# Side-chain preferences of a minibinder against S23 ribosomal protein

The starting design is a 93-residue minibinder modelled with its third and fourth helices against a largely helical face of S23 ribosomal protein.

Target sequence: MAEKVYHLTYQFPRQEIYGLSSQIQRAAVSVPSNIAEGHTRDSTKEYLQFLSIALGSLAELETQLILAARLSYLSTQDLQITLSKTDEISRMIRGLQKPLKAKF

Starting binder sequence: MSPRERMIAFARKAVRELAEMGEEFEEFRRIAQSILDTLKDESLSAQERLNEVLPDLSRAIYVSRNAPESAKKRLEYYLSRLIDLAKDLIPSQ

In silico complex, binder last:
Amino acid sequence: MAEKVYHLTYQFPRQEIYGLSSQIQRAAVSVPSNIAEGHTRDSTKEYLQFLSIALGSLAELETQLILAARLSYLSTQDLQITLSKTDEISRMIRGLQKPLKAKF
Amino acid sequence: MSPRERMIAFARKAVRELAEMGEEFEEFRRIAQSILDTLKDESLSAQERLNEVLPDLSRAIYVSRNAPESAKKRLEYYLSRLIDLAKDLIPSQ
Repeated sequence: MAEKVYHLTYQFPRQEIYGLSSQIQRAAVSVPSNIAEGHTRDSTKEYLQFLSIALGSLAELETQLILAARLSYLSTQDLQITLSKTDEISRMIRGLQKPLKAKF
Repeated sequence: MSPRERMIAFARKAVRELAEMGEEFEEFRRIAQSILDTLKDESLSAQERLNEVLPDLSRAIYVSRNAPESAKKRLEYYLSRLIDLAKDLIPSQ
């Protein structure tokens, strides 16, 4: 997902390179980074924190992609495909959280 | 009027109108104020203004999507107009 999102930003106008494209790229990397960081922790509480951060980054990524589509940098089709994948990841993260939250 | 001046005029109108609509509109009003301040900042280049306005528009999308249902239609009106005006700030090419 992160690599695909990263490559979508290459379509954006060059004058935009330091604005929306960089924010999308940072958010796309942040999601898997926080999941991986949480997974290495022995503390359930810390793992839940990193998963929550990953969900926040995912929400940021979604709004930035929607803005890109509204600016016509991204096709409606590419938006829908990408949002379908971010939705799948969101459900996966929440599925990981659910059994861990039951311990509190 | 220039695209920048048109967006300033609308952002000013939005800030004024949203201030009278209640607390559920206040977060969006603050974003509109930030956009207005950025557009009025004579020390910034056109590209620097865009680099600050576009993240604000992303936040505005988030706020609108998570707003109470009673506020969403009104917020979408301002959001759509701000995005359309921002398009006119972006150089062709």

On binder helix 3, L57, I61, Y62 and R65 together cover target A59, T63, I66 and L67, while S58 hydrogen-bonds to target T63. On helix 4, E76 forms a salt bridge with target R70, I83 rests against target L67 and R70, and K87 meets target L71 and hydrogen-bonds to the R70 backbone. In the binder's tail, the P91 backbone hydrogen-bonds to target Q15.

All structures and binding outcomes here are computed, and none has been measured. Each round makes one substitution in the current lead, the best design so far, and is judged against it. Only improvements are carried forward.

## The tail and helix 4

Round 1, Q93M, leaves predicted binding about the same. The binder's terminal glutamine only grazes target Q15, and methionine finds no steady partner, so little is lost or gained.

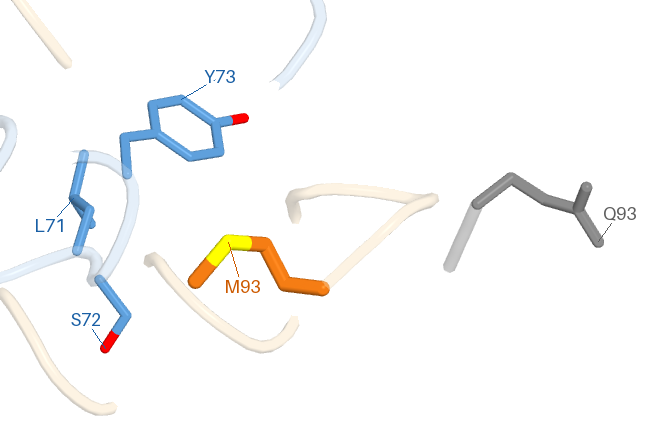
Q93M near target L71, S72 and Y73, with the old binder laid onto the new pose, the old side chain gray, the new one orange and target residues blue. Each close-up shows one of several predicted models, with close polar atoms joined by dashes; some don't hold up in repeat predictions, and the text doesn't count them.

In round 2, I83W ranks far worse. Isoleucine sits against target L67 and R70, whereas the tryptophan variant cannot be placed on the target with confidence. The indole ring is probably too bulky for this part of helix 4.

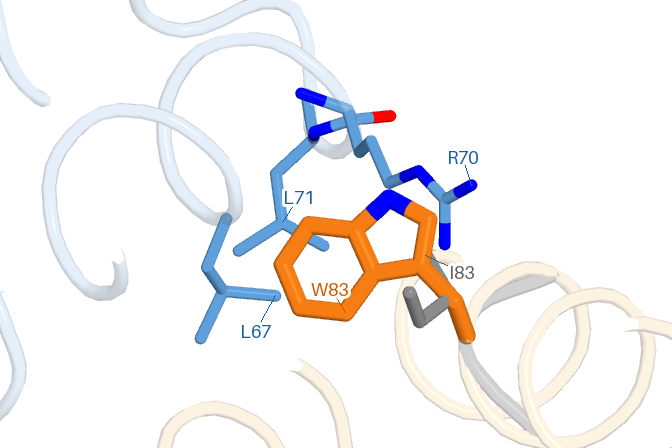
I83W laid onto the earlier pose, with target L67, R70 and L71.

Q93N, in round 3, makes no appreciable difference to the ranking. The shorter amide gives up the faint touch on target Q15 and makes no lasting contact, again suggesting that the binder's terminus contributes little.

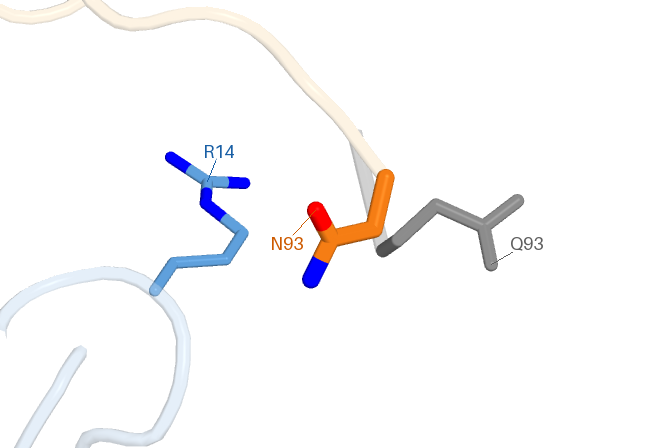
Q93N with target R14.

Round 4 tries E76Q, which is expected to be a weaker binder. Glutamine keeps roughly the shape of this helix 4 glutamate but lacks the charge that pairs with target R70, and the pose becomes uncertain. The salt bridge may help to anchor the starting design.

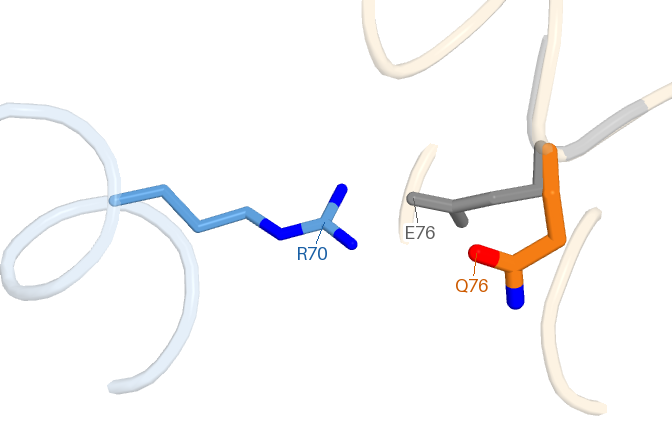
E76Q laid onto the earlier pose, with target R70.

E76L brings a large predicted loss in round 5. Leucine can offer target R70 neither a charge nor a hydrogen bond, which may matter in this starting interface, although no reliable pose is available to confirm it.

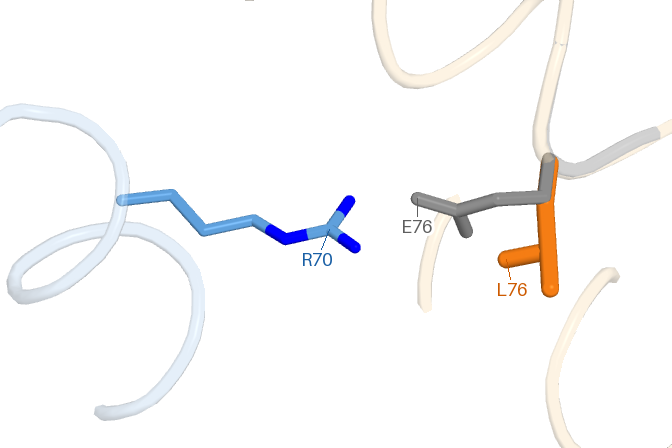
E76L laid onto the earlier pose, with target R70.

## The face of helix 3

In round 6, I61Y is predicted to diminish binding. Isoleucine lies centrally, against target T63, I66 and L67, and with tyrosine the binder has no well-defined placement. A long ring with a polar tip plausibly fits poorly where a compact aliphatic group sits.

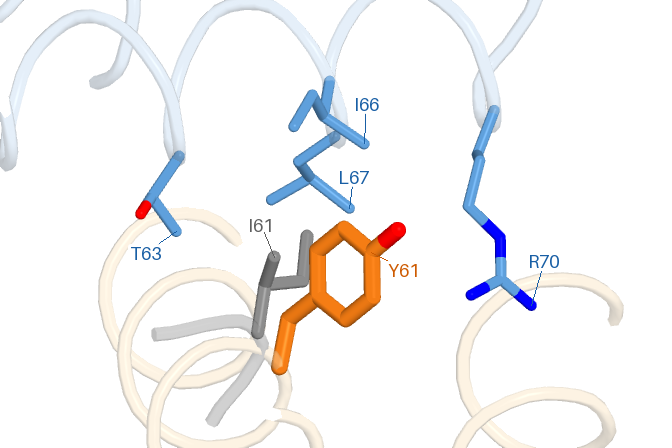
I61Y with target T63, I66, L67 and R70.

Y62L ranks about level with the current lead in round 7. Tyrosine covers target A59 and T63, while leucine keeps only T63. Both the ring and the A59 contact appear dispensable.

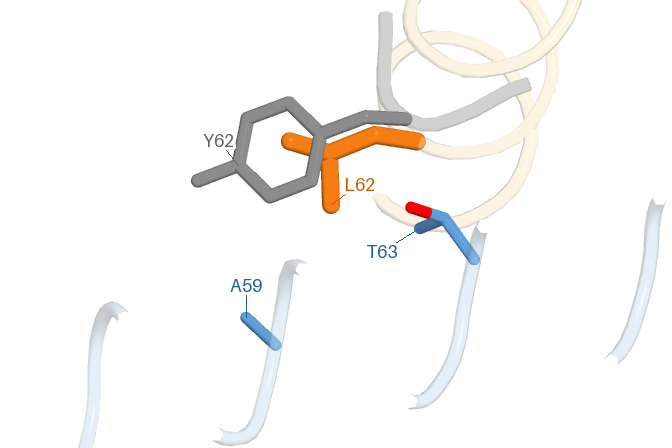
Y62L with target A59 and T63.

Round 8 introduces L54Y, a large predicted gain that becomes the current lead. Leucine only brushes target E16, L67 and L71. Tyrosine lies against target E16, L20 and L67 and hydrogen-bonds to E16, and the backbone of binder N51 gains a hydrogen bond to target Q23. The site combines leucines with a carboxylate, so a nonpolar ring ending in a hydroxyl probably satisfies both.

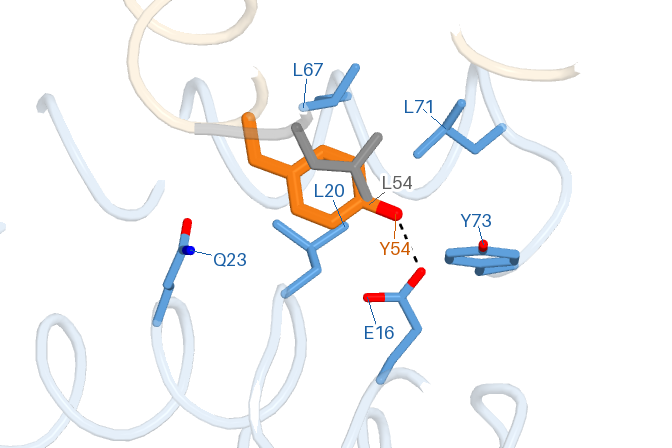
L54Y with target E16, L20, Q23, L67, L71 and Y73.

## Around target E16, R70 and L71

A86L ranks better in round 9 and joins Y54 in the current lead. On helix 4, alanine makes no steady contact, and leucine just reaches target L71. Binder Y54 also gains contact with target G19, and binder I90 with L71, while binder P55 loosens from target Q23. The benefit may come from this wider settling as much as from the leucine's own light touch.

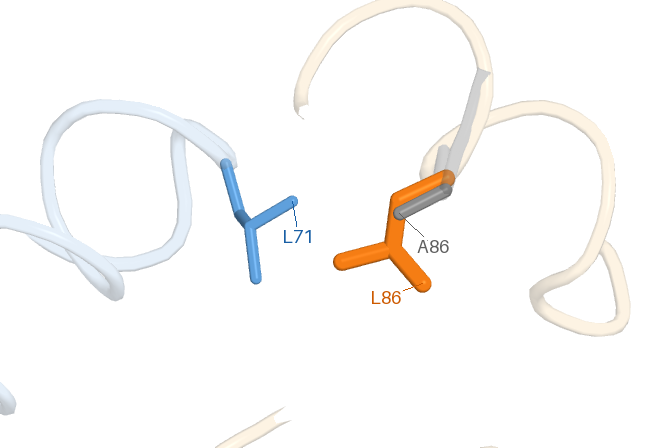
A86L with target L71.

In round 10, Y54R is expected to be a much weaker binder. Arginine lies against target E16 and forms a salt bridge with it, but leaves target G19 and L20. Binder N51 also loses its hydrogen bonds to target Q23 and the Y18 backbone, and binder S58 loses contact with target T63. Neither the charge pair nor firmer contact between binder L86 and target L71 seems to make up for the ring.

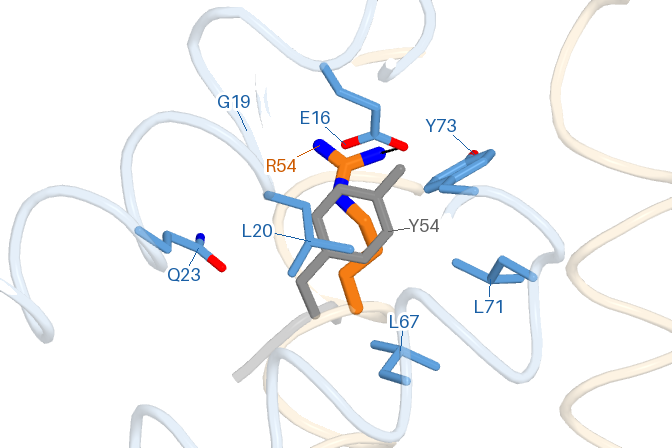
Y54R with target residues including E16, G19, L20 and Q23.

Round 11, I90V, gives a predicted loss. Isoleucine in the binder's tail leans on target L71, whereas valine only skims target Q15, E16 and Y73. One carbon fewer apparently leaves it too short to hold the hydrophobic contact.

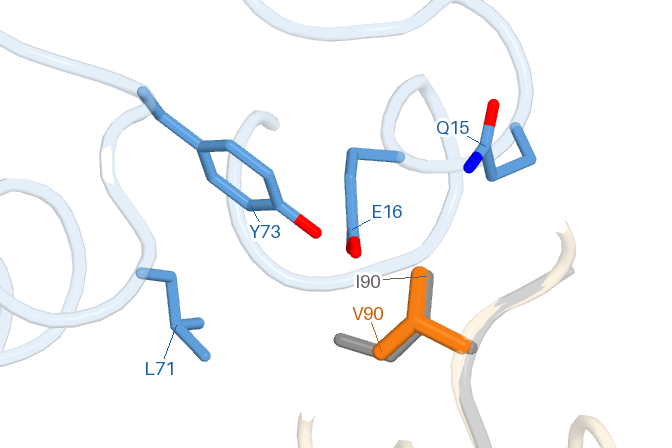
I90V with target Q15, E16, L71 and Y73.

Y54K ranks far worse in round 12. Lysine pairs with target E16 but loses the ring's packing against E16, G19 and L20, and both hydrogen bonds from binder N51 again disappear. As with arginine, complementary charge alone seems insufficient.

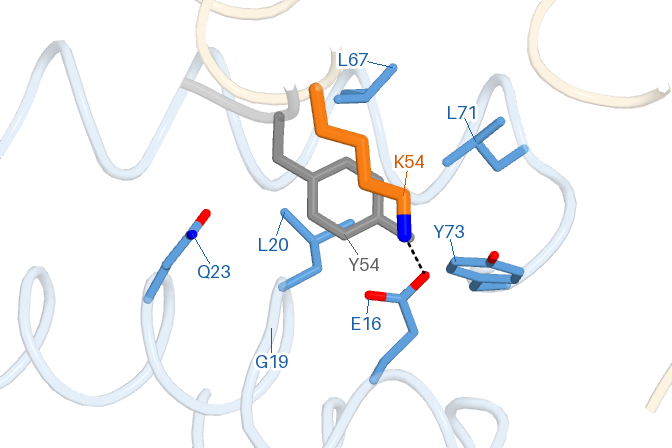
Y54K with target residues including E16, G19, L20 and Q23.

With S80T in round 13, predicted binding is essentially unchanged. Serine on helix 4 hydrogen-bonds to target R70, which threonine only grazes, so that bond seems to count for little.

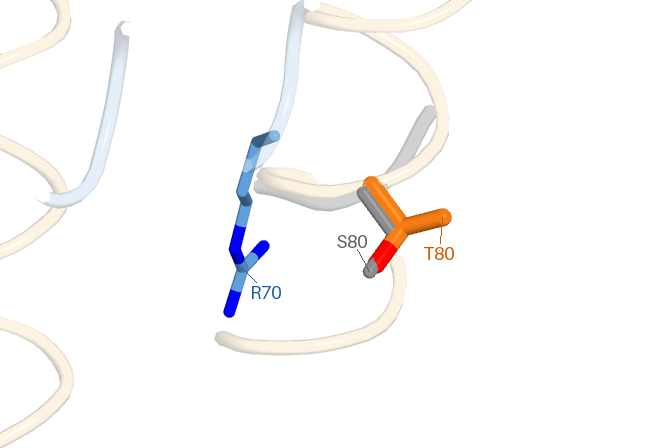
S80T with target R70.

Round 14 makes the reversion Y54L, which is predicted to diminish binding sharply. Leucine has only glancing contact with target L67 and L71, in place of tyrosine's hold on E16, G19 and L20. Binder N51 loses its bond to target Q23, and binder I90 slips from target L71. Even with L86 present, the tyrosine appears to organize contacts beyond its own.

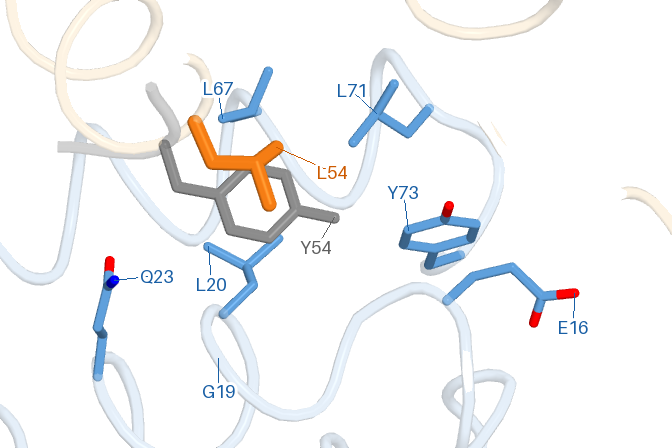
Y54L with target residues including E16, L20, L67 and L71.

## Along helices 3 and 4

In round 15, P55R is predicted to boost binding and is carried into the current lead. Proline scarcely reaches target Q23, while arginine lies against it, despite coming near the like charge of target R26. Binder L86 settles onto target L71, and binder K87 loses its bond to the target R70 backbone. Better packing may explain the gain, as may removing a proline from helix 3, but this round cannot separate the two.

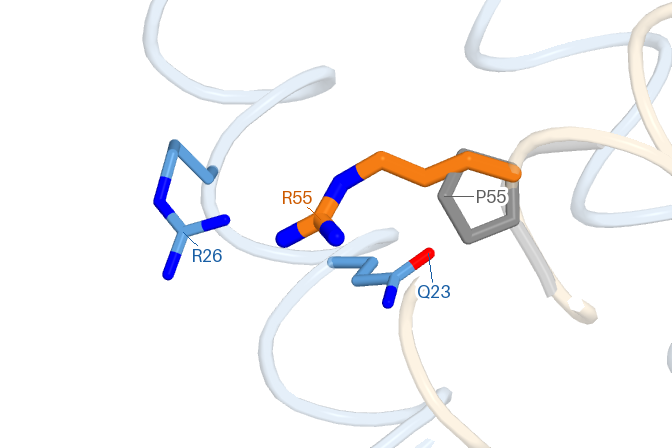
P55R with target Q23 and R26.

E76R, in round 16, ranks about the same. The salt bridge to target R70 disappears and arginine finds no stable partner. Binder K87 regains its bond to the R70 backbone, while binder L57 leaves target L67. Given the losses with E76Q and E76L, the interface may have come to depend less on this bridge, although both the substitution and the background differ.

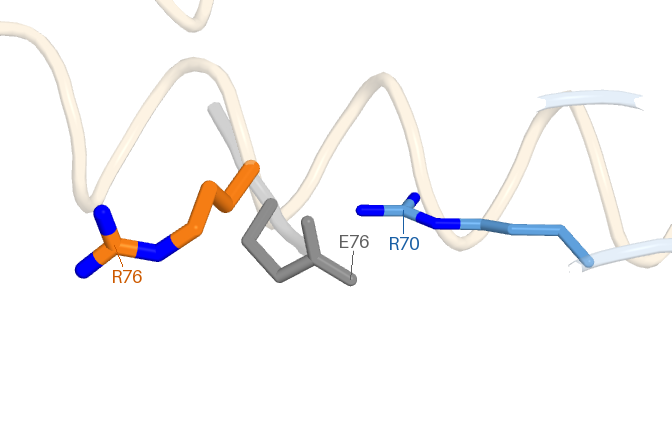
E76R with target R70.

Round 17, I83V, is predicted to be neutral. Valine keeps contact with target R70 but not L67, and binder S80 loses its bond to R70. New contacts from binder L79 to target R70 and from binder I90 to target Q15 may compensate. A slightly smaller side chain seems easier to accommodate here than tryptophan.

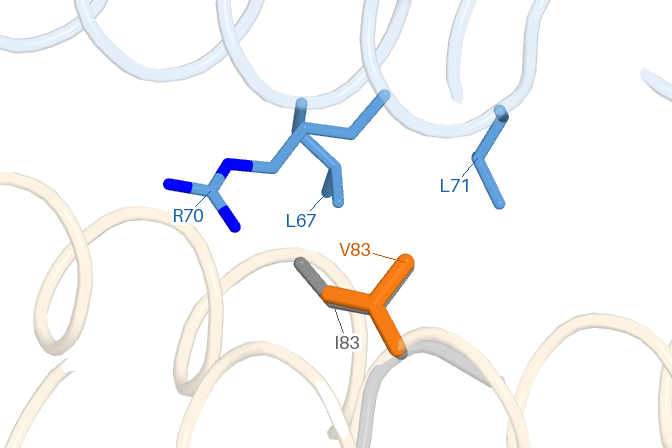
I83V with target L67, R70 and L71.

L86D produces a large predicted loss in round 18. Leucine rests on target L71, and the aspartate variant yields no trustworthy pose. A carboxylate against this nonpolar side chain would probably shed water without gaining a partner.

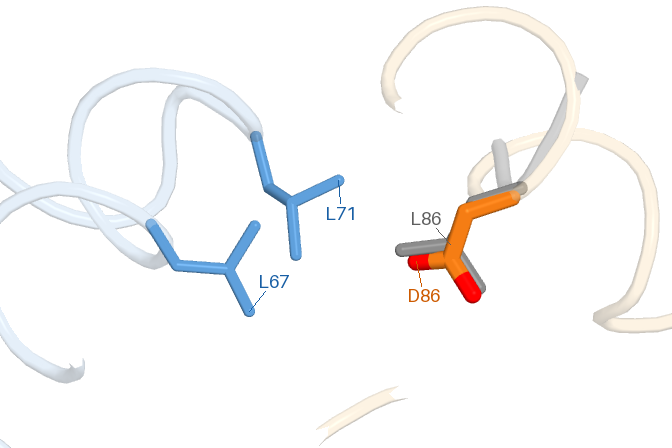
L86D laid onto the earlier pose, with target L67 and L71.

In round 19, R49K leaves the ranking about where it is. Neither side chain engages the target steadily from this helix 3 position, and the positive charge is conserved.

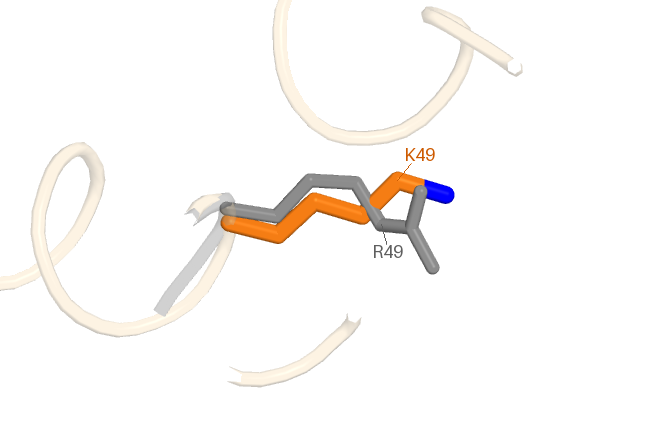
R49K, with no target residue close enough to be drawn.

## The interface as a whole

The best design carries L54Y+P55R+A86L. It ranks far better than the starting design, and its interface is predicted with confidence.

Final binder sequence: MSPRERMIAFARKAVRELAEMGEEFEEFRRIAQSILDTLKDESLSAQERLNEVYRDLSRAIYVSRNAPESAKKRLEYYLSRLIDLLKDLIPSQ

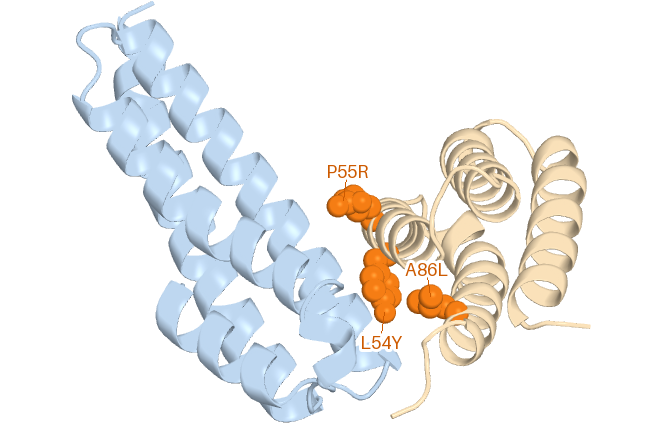
The final complex, with the target pale blue, the binder pale orange and the side chains of L54Y+P55R+A86L as orange spheres.

The predictions favor a binder that covers the target's T63, I66, L67 and L71 surface with aliphatic side chains of suitable size: isoleucine at binder position 61, isoleucine or valine at 83, leucine at 86 and isoleucine at 90. The clearest preference is for tyrosine at 54, which combines packing against target G19 and L20 with a hydrogen bond to E16. Arginine is preferred to proline at 55, beside target Q23. Glutamate at 76, facing target R70, matters in the starting design, though the improved one tolerates arginine. Binder positions 49, 62, 80 and 93 are indifferent to the substitutions tried.

The predictions argue against large aromatics at binder positions 61 and 83, aspartate at 86 and shortening to valine at 90. At 54, they disfavor both leucine, which cannot hydrogen-bond to target E16, and basic side chains, which pair with E16 but give up the packing beside it.